The target is Doc toxin (death on curing protein) from a hydrothermal vent metagenome.

Target sequence: MKKYIVEILDNAIVEIENITDYIAEDSVTNALNWYEDITEKIRSLDSMPERCPIADENPYFDFEVHCLLVSDYRVLYRINGNKVEILHIKHPRMNR

Starting minibinder: DEEEEEREEMERAHRLAIRARRRGDRHSRFPIRLAERALREFKDNPLAEEYLEEAEEELEALQ

The predicted pose of the binder on its target:
Amino acid sequence: MKKYIVEILDNAIVEIENITDYIAEDSVTNALNWYEDITEKIRSLDSMPERCPIADENPYFDFEVHCLLVSDYRVLYRINGNKVEILHIKHPRMNR
Amino acid sequence: DEEEEEREEMERAHRLAIRARRRGDRHSRFPIRLAERALREFKDNPLAEEYLEEAEEELEALQ
């Protein structure tokens, strides 16, 4: 059974932190729960990361991009050798 | 059963801070500070006070 090294790239970390802070404006408890859930689900990609479908955004990339759904959030990532690289965290109607 | 829910939330925040400290990288301060913010919601609880002190020590150790 192959294990991957899951790496959250800097841009995705900033996105996670910004979303967490946004939720915390309303409820710090909800923000903590969201942060724990998103990071736990991301870490689970160390196993069988090819299980998630190709992202709709794939045409914008020069490589294969997968999408993991966590609640309403779409986690975009690539499989790069022995690494799973988290590229973006997107919400369908979020205007930033 | 409100006391049990509070305890579970305090424990979750505490585990987040410990896990982040164990990583000890440049991104560990954010989850520790998030845990502190959550624990402050229970500030009249002695367990939350204890966990807050530990989180502050963890932040200082990261410097």

All structures and effects on binding here are computed predictions, not measurements.

## Mutant 1

Glu9Val + Asn45Asp gives a gain in predicted affinity over the starting design. In the binder's first helix, Val9 rests against target Thr29 just as Glu9 did, while loop position 45 makes no consistent contact as either residue. A small nonpolar side chain may suit the threonine's methyl group better than a carboxylate does, but neither substitution is tested alone. Both are carried forward into the running best, which changes only when a mutant beats it.

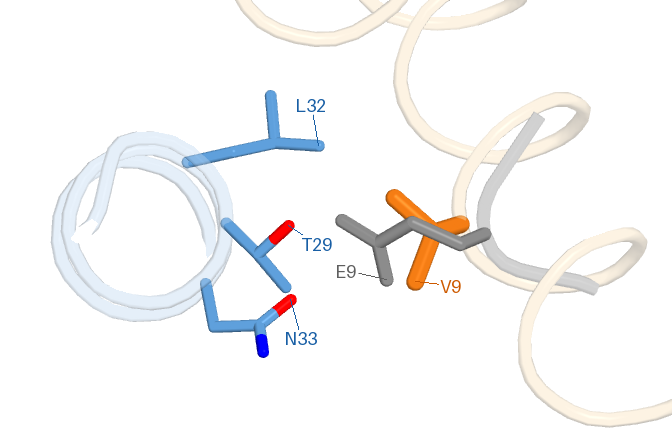
Glu9Val with target Thr29, Leu32 and Asn33, showing the old side chain in gray, the new one in orange and target residues in blue. In every panel, a dashed line is a polar contact in that particular model; the text follows the consensus of the predictions, so the two can differ.

## Mutant 2

For Phe30Thr + Arg37Asp, the model reports severely impaired binding. In the binder's second helix, Phe30 lies across target Glu17, Thr20, Asp21 and Tyr35, and Arg37 forms a salt bridge with target Asp21. The mutant cannot be placed reliably, so its contacts are unknown. Threonine probably covers too little of this patch, and aspartate would bring a negative charge toward Asp21.

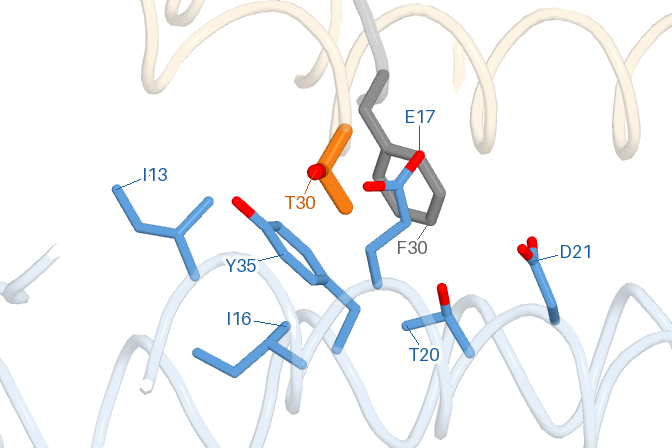
Phe30Thr among target residues including Glu17, Thr20, Asp21 and Tyr35.

## Mutant 3

His27Arg + Arg37Leu makes predicted binding much weaker. His27, in the binder's second helix, touches target Ile13 and hydrogen bonds to target Asp10; arginine keeps only the Ile13 contact. Leu37 trades the salt bridge with target Asp21 for contact with target Val28. Binder Arg26 also loses its bridge to Asp10, and binder Arg12 its contact with target Glu36. Giving up several links to acidic residues could account for the drop.

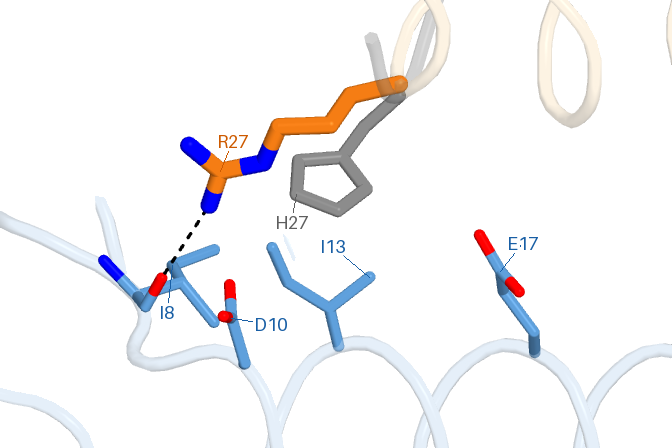
His27Arg with target Ile8, Asp10, Ile13 and Glu17.

## Mutant 4

Per the model, Arg26Asn + Glu41Asp probably impairs recognition of the target severely. Binder Arg26 reaches from a loop to pair with target Asp10, whereas Glu41, in the second helix, only grazes target Val28. No dependable complex emerges for the mutant. Short, neutral asparagine cannot supply that salt bridge, which is a plausible cause, although Asp41 may contribute.

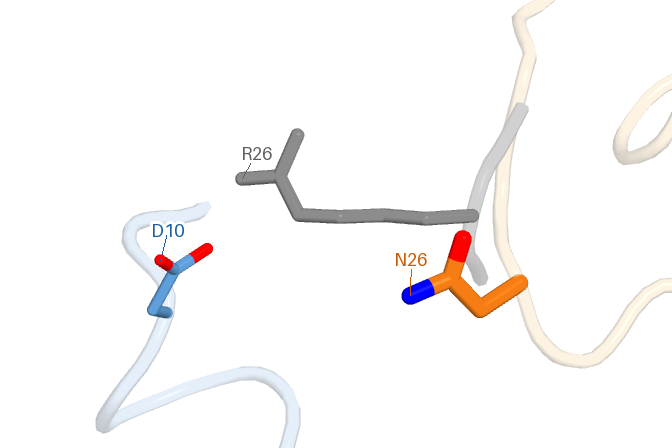
Arg26Asn near target Asp10, with the mutant superimposed on the earlier design's pose.

## Mutant 5

Val9Glu + Leu16Ala brings a large loss of predicted affinity. In the first helix, binder Val9 meets target Thr29 and Leu16 leans on target Tyr35 and Glu36; with both replaced, the binder's placement is uncertain. The starting design docks with Glu9, so suspicion falls more on Ala16, whose lone methyl group may leave a gap beside the tyrosine.

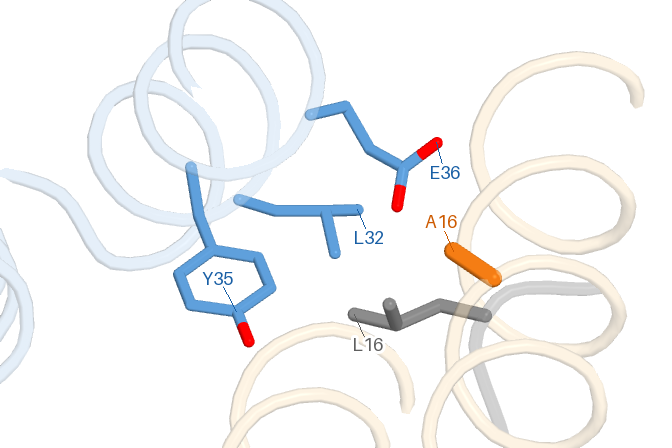
Leu16Ala with target Leu32, Tyr35 and Glu36, the mutant overlaid on the earlier design's pose.

## Mutant 6

The model's output for Arg19Tyr + Phe30Met is greatly impaired binding. Arg19, in the binder's first helix, pairs with target Glu36 but sits near the like charge of target Arg43. Tyr19 instead touches and hydrogen bonds to Arg43, which looks attractive but costs the salt bridge. Met30 keeps target Glu17 and Tyr35 while losing Thr20 and Asp21, and binder Val9 and Arg12 lose contact with target Thr29 and Glu36, respectively. The new hydrogen bond apparently cannot offset all this.

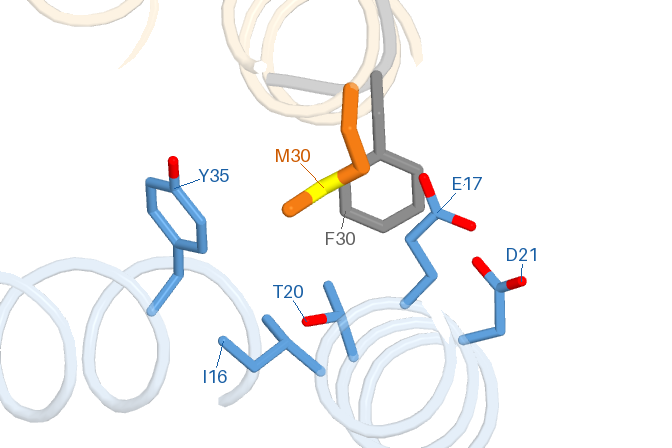
Phe30Met with target Ile16, Glu17, Thr20, Asp21 and Tyr35.

## Mutant 7

Phe30Arg + Leu34Ile is predicted to make binding far weaker. Binder Leu34 sits one helical turn from Phe30 and contacts target Thr20, Leu32 and Tyr35, so the two form a continuous nonpolar surface. The mutant has no trustworthy docked arrangement. A charged chain in place of the ring, together with isoleucine's branch nearer the backbone, may spoil that surface's fit.

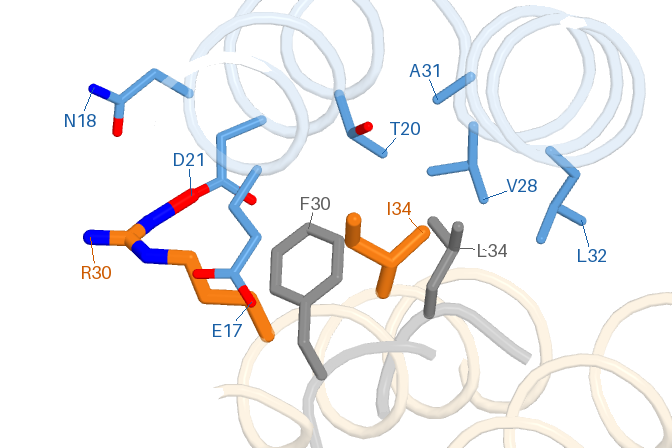
Phe30Arg + Leu34Ile with target residues including Glu17, Thr20, Asp21 and Leu32.

## Mutant 8

According to the model, Arg26Lys + Glu41Ile probably does serious harm to recognition. Lys26 keeps the positive charge but merely brushes target Glu7 and Asp10, without arginine's salt bridge. Ile41 loses even the faint touch on target Val28. Charge alone seems insufficient at binder position 26, where arginine's longer reach and forked tip may matter, though the effect of Ile41 is not separated out.

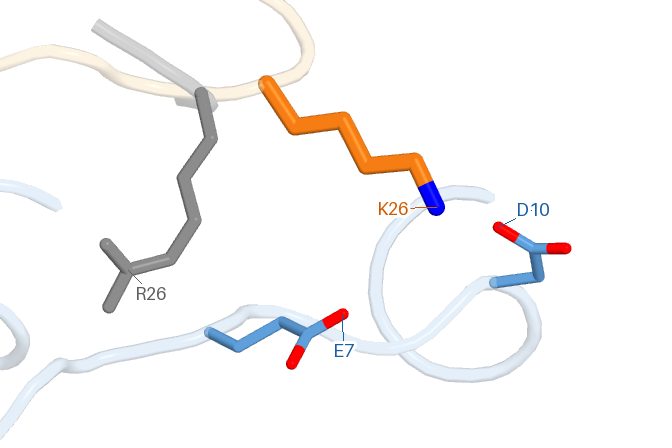
Arg26Lys with target Glu7 and Asp10, the old binder overlaid on the new pose.

## Mutant 9

Arg19His + Leu34Phe leads to a steep fall in predicted affinity. His19 has no lasting contact to replace arginine's bridge to target Glu36. Phe34 keeps target Thr20 and Leu32 and picks up Ala31, but loses Tyr35. Binder Val9 also leaves target Thr29, and Phe30 leaves target Asp21, suggesting that the bulkier ring, the missing bridge or both shift how the helices sit.

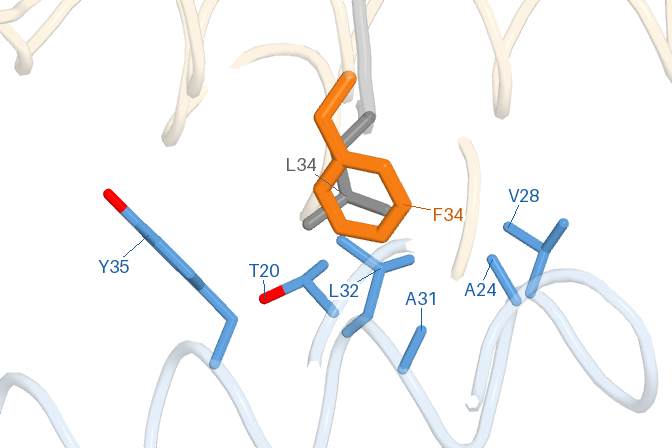
Leu34Phe with target residues including Thr20, Ala31, Leu32 and Tyr35.

## Mutant 10

For Ala13Val + Phe42Trp, the prediction is badly impaired binding. Binder Ala13, in the first helix, lightly touches target Leu32, and loop residue Phe42 just reaches target Thr29. With both enlarged, the model finds no convincing placement. A light contact need not mean spare room: the added bulk could crowd the interface or disturb the binder's own fold.

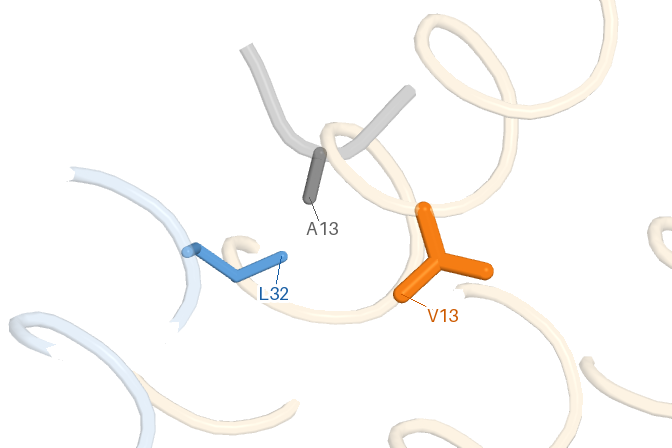
Ala13Val beside target Leu32.

## Mutant 11

Ala13Ile + Pro31Ser makes modelled binding much weaker. Binder Pro31, in the second helix, sits against target Tyr35, a common pairing of proline with an aromatic ring. Serine offers less nonpolar surface, while isoleucine adds bulk where Ala13 skims target Leu32. Either could hurt, but the mutant's complex is too uncertain to show how.

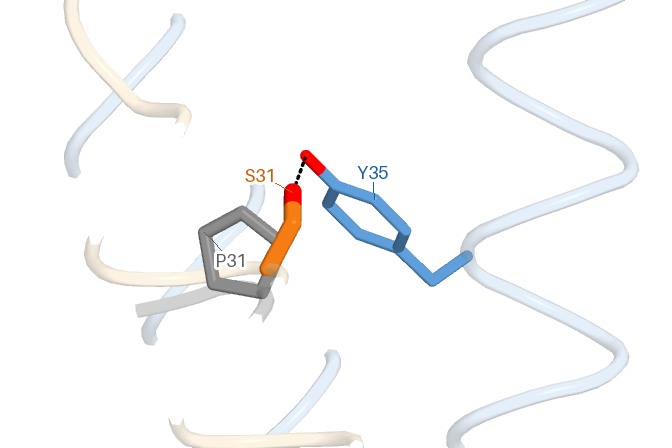
Pro31Ser beside target Tyr35.

## Mutant 12

Per the model, Ala13Val + Glu41Tyr probably weakens recognition drastically. The original residues make only glancing contacts, with target Leu32 and Val28 respectively, and the mutant does not dock reliably. Every mutant enlarging binder Ala13 has this result, which suggests a tight space there, although each carries a second substitution.

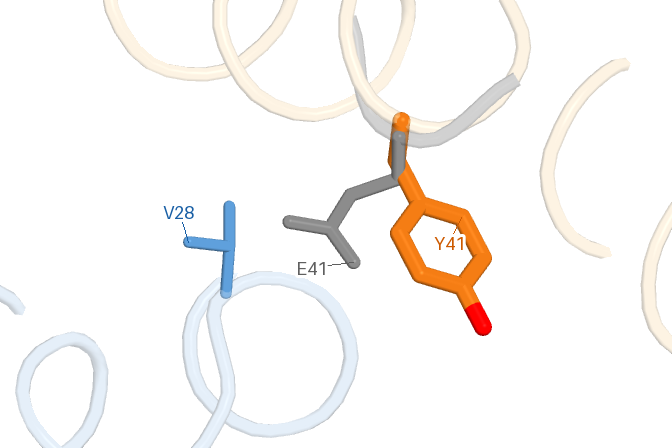
Glu41Tyr near target Val28, with the mutant superimposed on the earlier design's pose.

## Mutant 13

Leu16Phe + Arg26Lys produces a large loss in predicted affinity. Phe16 retains target Tyr35 and Glu36 and adds Leu32, but Lys26 again fails to reproduce the bridge to target Asp10. Binder Arg12 loses contact with Glu36, and Arg19 is no longer close to target Arg43. Neither the added contact nor the relief of charge repulsion appears to compensate.

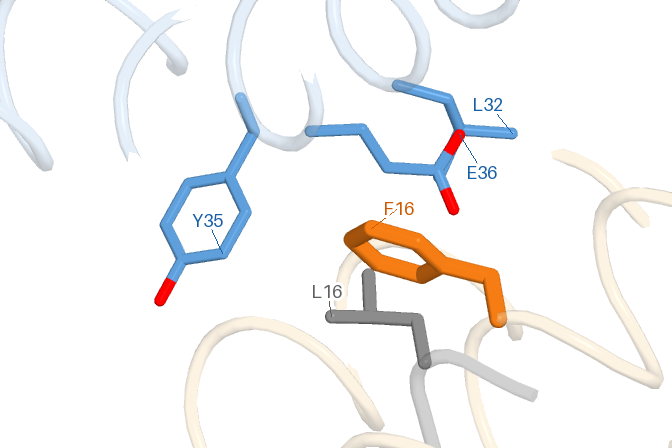
Leu16Phe with target Leu32, Tyr35 and Glu36.

## Mutant 14

The model returns strongly impaired binding for Leu16Tyr + Arg19Ile. Like phenylalanine, Tyr16 adds target Leu32 to the contacts with Tyr35 and Glu36. Ile19 has no regular partner, so its bridge to Glu36 is gone, and binder Arg12 also parts from that glutamate. Binder Arg23 newly touches target Arg43. The looser hold on Glu36 is a likely cost, and an aromatic ring at 16 may contribute to it.

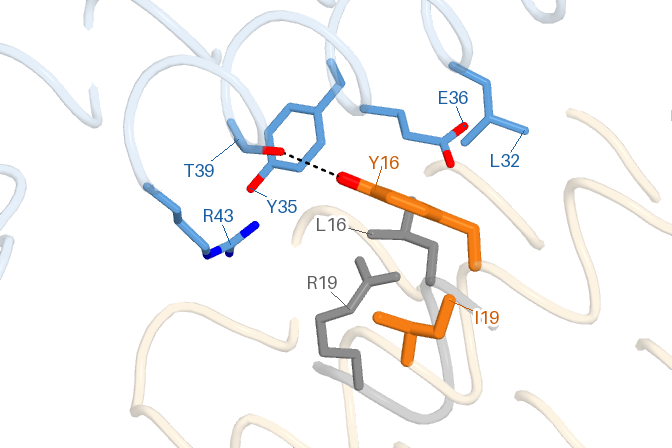
Leu16Tyr + Arg19Ile with target Leu32, Tyr35, Glu36, Thr39 and Arg43.

## Mutant 15

Leu16Val + Glu41Gln makes predicted binding stronger. Val16 keeps target Tyr35 and Glu36 and adds Leu32, while Gln41 replaces a marginal contact with target Val28 by a hydrogen bond to target Thr29. The binder's first-helix arginines gain target partners too: Arg12 touches Asn33, Arg15 forms a salt bridge with Glu36, and Arg19 forms one with Glu40.

The aromatic residues at 16 also reach Leu32, so that contact alone is an unlikely explanation. Compact valine may let the helix settle closer as glutamine secures the interface's edge, but their contributions cannot be separated. Both substitutions join the running best.

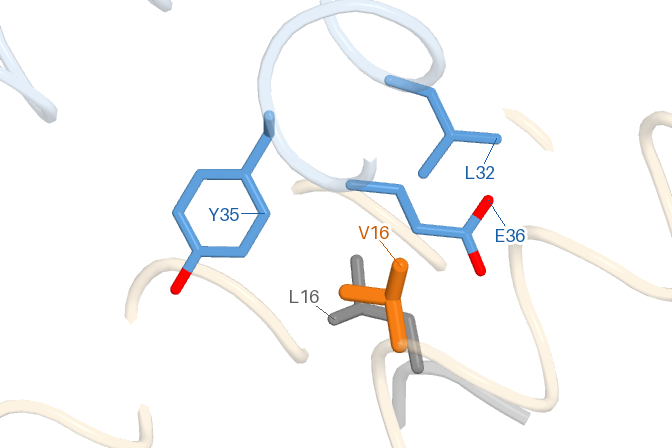
Leu16Val with target Leu32, Tyr35 and Glu36.

## Mutant 16

Arg40Glu + Lys43Pro shows a large loss of predicted affinity against the new running best. Neither binder Arg40, in the second helix, nor Lys43, in the following loop, consistently touches the target, yet the mutant cannot be docked with confidence. Contacts do not explain this. The charge reversal or proline's restricted backbone might disturb the binder's own structure.

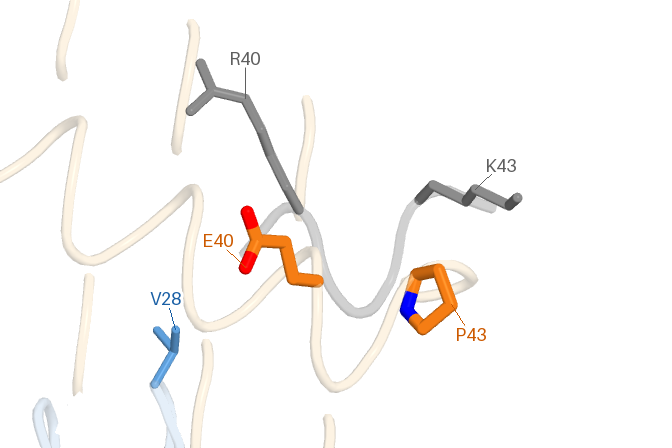
Arg40Glu + Lys43Pro with target Val28, the mutant overlaid on the earlier design's pose.

## Mutant 17

For His27Asp + Pro31Ala, the model indicates impaired binding, though less severely than in the earlier losses. Asp27 still touches target Ile13 and gains a hydrogen bond to target Tyr35, but drops the one to Asp10 and sits near negatively charged Glu17. Ala31 preserves proline's contact with Tyr35. An acid facing this acidic patch seems the likelier problem, although losing proline could also matter.

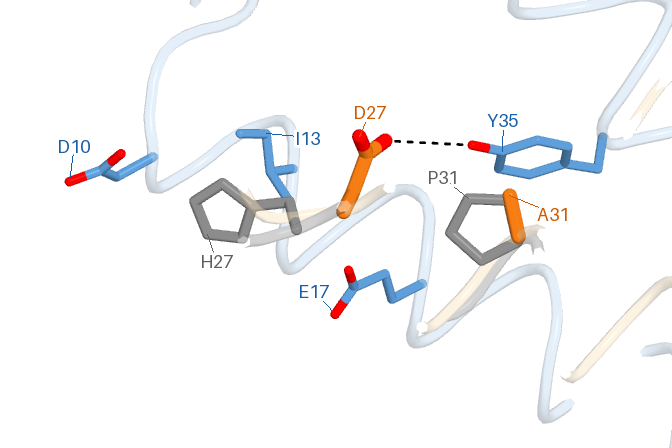
His27Asp + Pro31Ala with target Asp10, Ile13, Glu17 and Tyr35.

## Mutant 18

By the model's account, Phe30Arg + Gln41Glu probably impairs recognition sharply. Arg30 forms salt bridges with target Glu17 and Asp21 but gives up the ring's contacts with Thr20 and Tyr35. Glu41 only skims target Val28 and Thr29, without glutamine's hydrogen bond, and binder His27 loses its bond to target Asp10. Even well-matched charges apparently cannot repay the lost packing and hydrogen bonds.

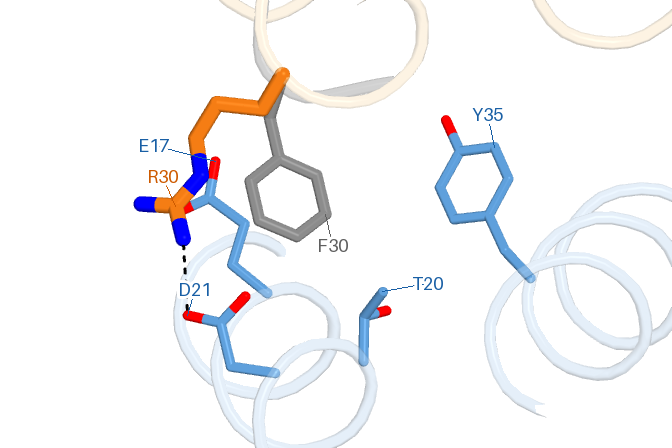
Phe30Arg with target Glu17, Thr20, Asp21 and Tyr35.

## Mutant 19

Arg19Gln + Phe30Asn is expected to make binding far weaker. Gln19 finds no stable partner, forfeiting the bridges to target Glu36 and Glu40 and the contact with Arg43. Asn30 touches target Glu17 and hydrogen bonds to Thr20, but no longer covers Asp21 or Tyr35. These neutral amides seem to supply neither the charge useful at 19 nor the broad surface useful at 30.

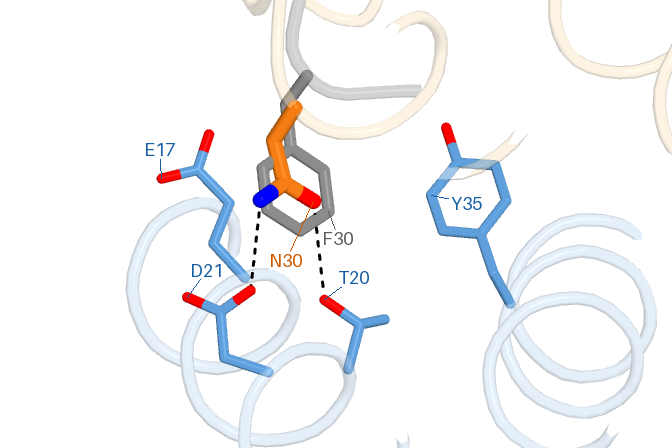
Phe30Asn with target Glu17, Thr20, Asp21 and Tyr35.

## What the predictions favor

The best design overall is mutant 15, carrying Glu9Val + Leu16Val + Glu41Gln + Asn45Asp relative to the start, and its interface is predicted with confidence.

Final sequence: DEEEEEREVMERAHRVAIRARRRGDRHSRFPIRLAERALRQFKDDPLAEEYLEEAEEELEALQ

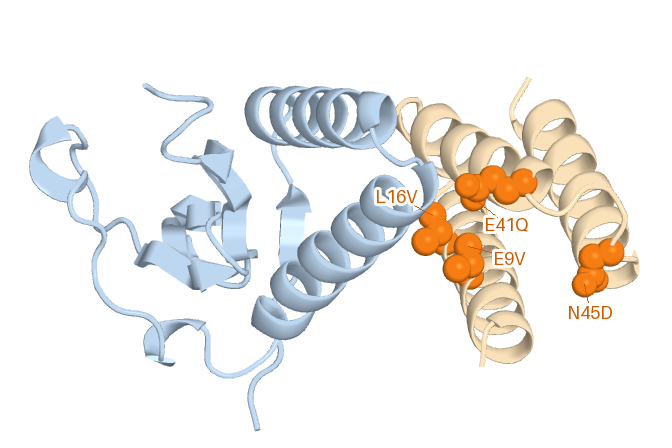
The whole final complex, with the target pale blue, the binder pale orange and side chains that differ from the start as orange spheres.

Because substitutions come in pairs, preferences at single positions are inferences. The predictions favor a closely fitted nonpolar center over target Thr20, Leu32 and Tyr35. On the binder, that means an aromatic Phe30, an aliphatic Leu34, Pro31 against the tyrosine, a compact Val16 and a small Ala13.

Around this center, they favor positive charges and hydrogen bonding groups facing the target's acids. Binder Arg12, Arg15 and Arg19 engage target Glu36, with Arg19 also reaching Glu40, while binder Arg26 and His27 hold target Asp10. Binder Val9 and Gln41 give target Thr29 a nonpolar contact and a hydrogen bond. Arg37 also seems worth keeping, although in the final complex it lies against target Val28 instead of bridging to Asp21.

The predictions argue against replacing binder Phe30, enlarging Ala13, using alanine or an aromatic residue at 16, or putting acids at 27 or 37. They also disfavor giving up Arg19, or exchanging Arg26 even for lysine.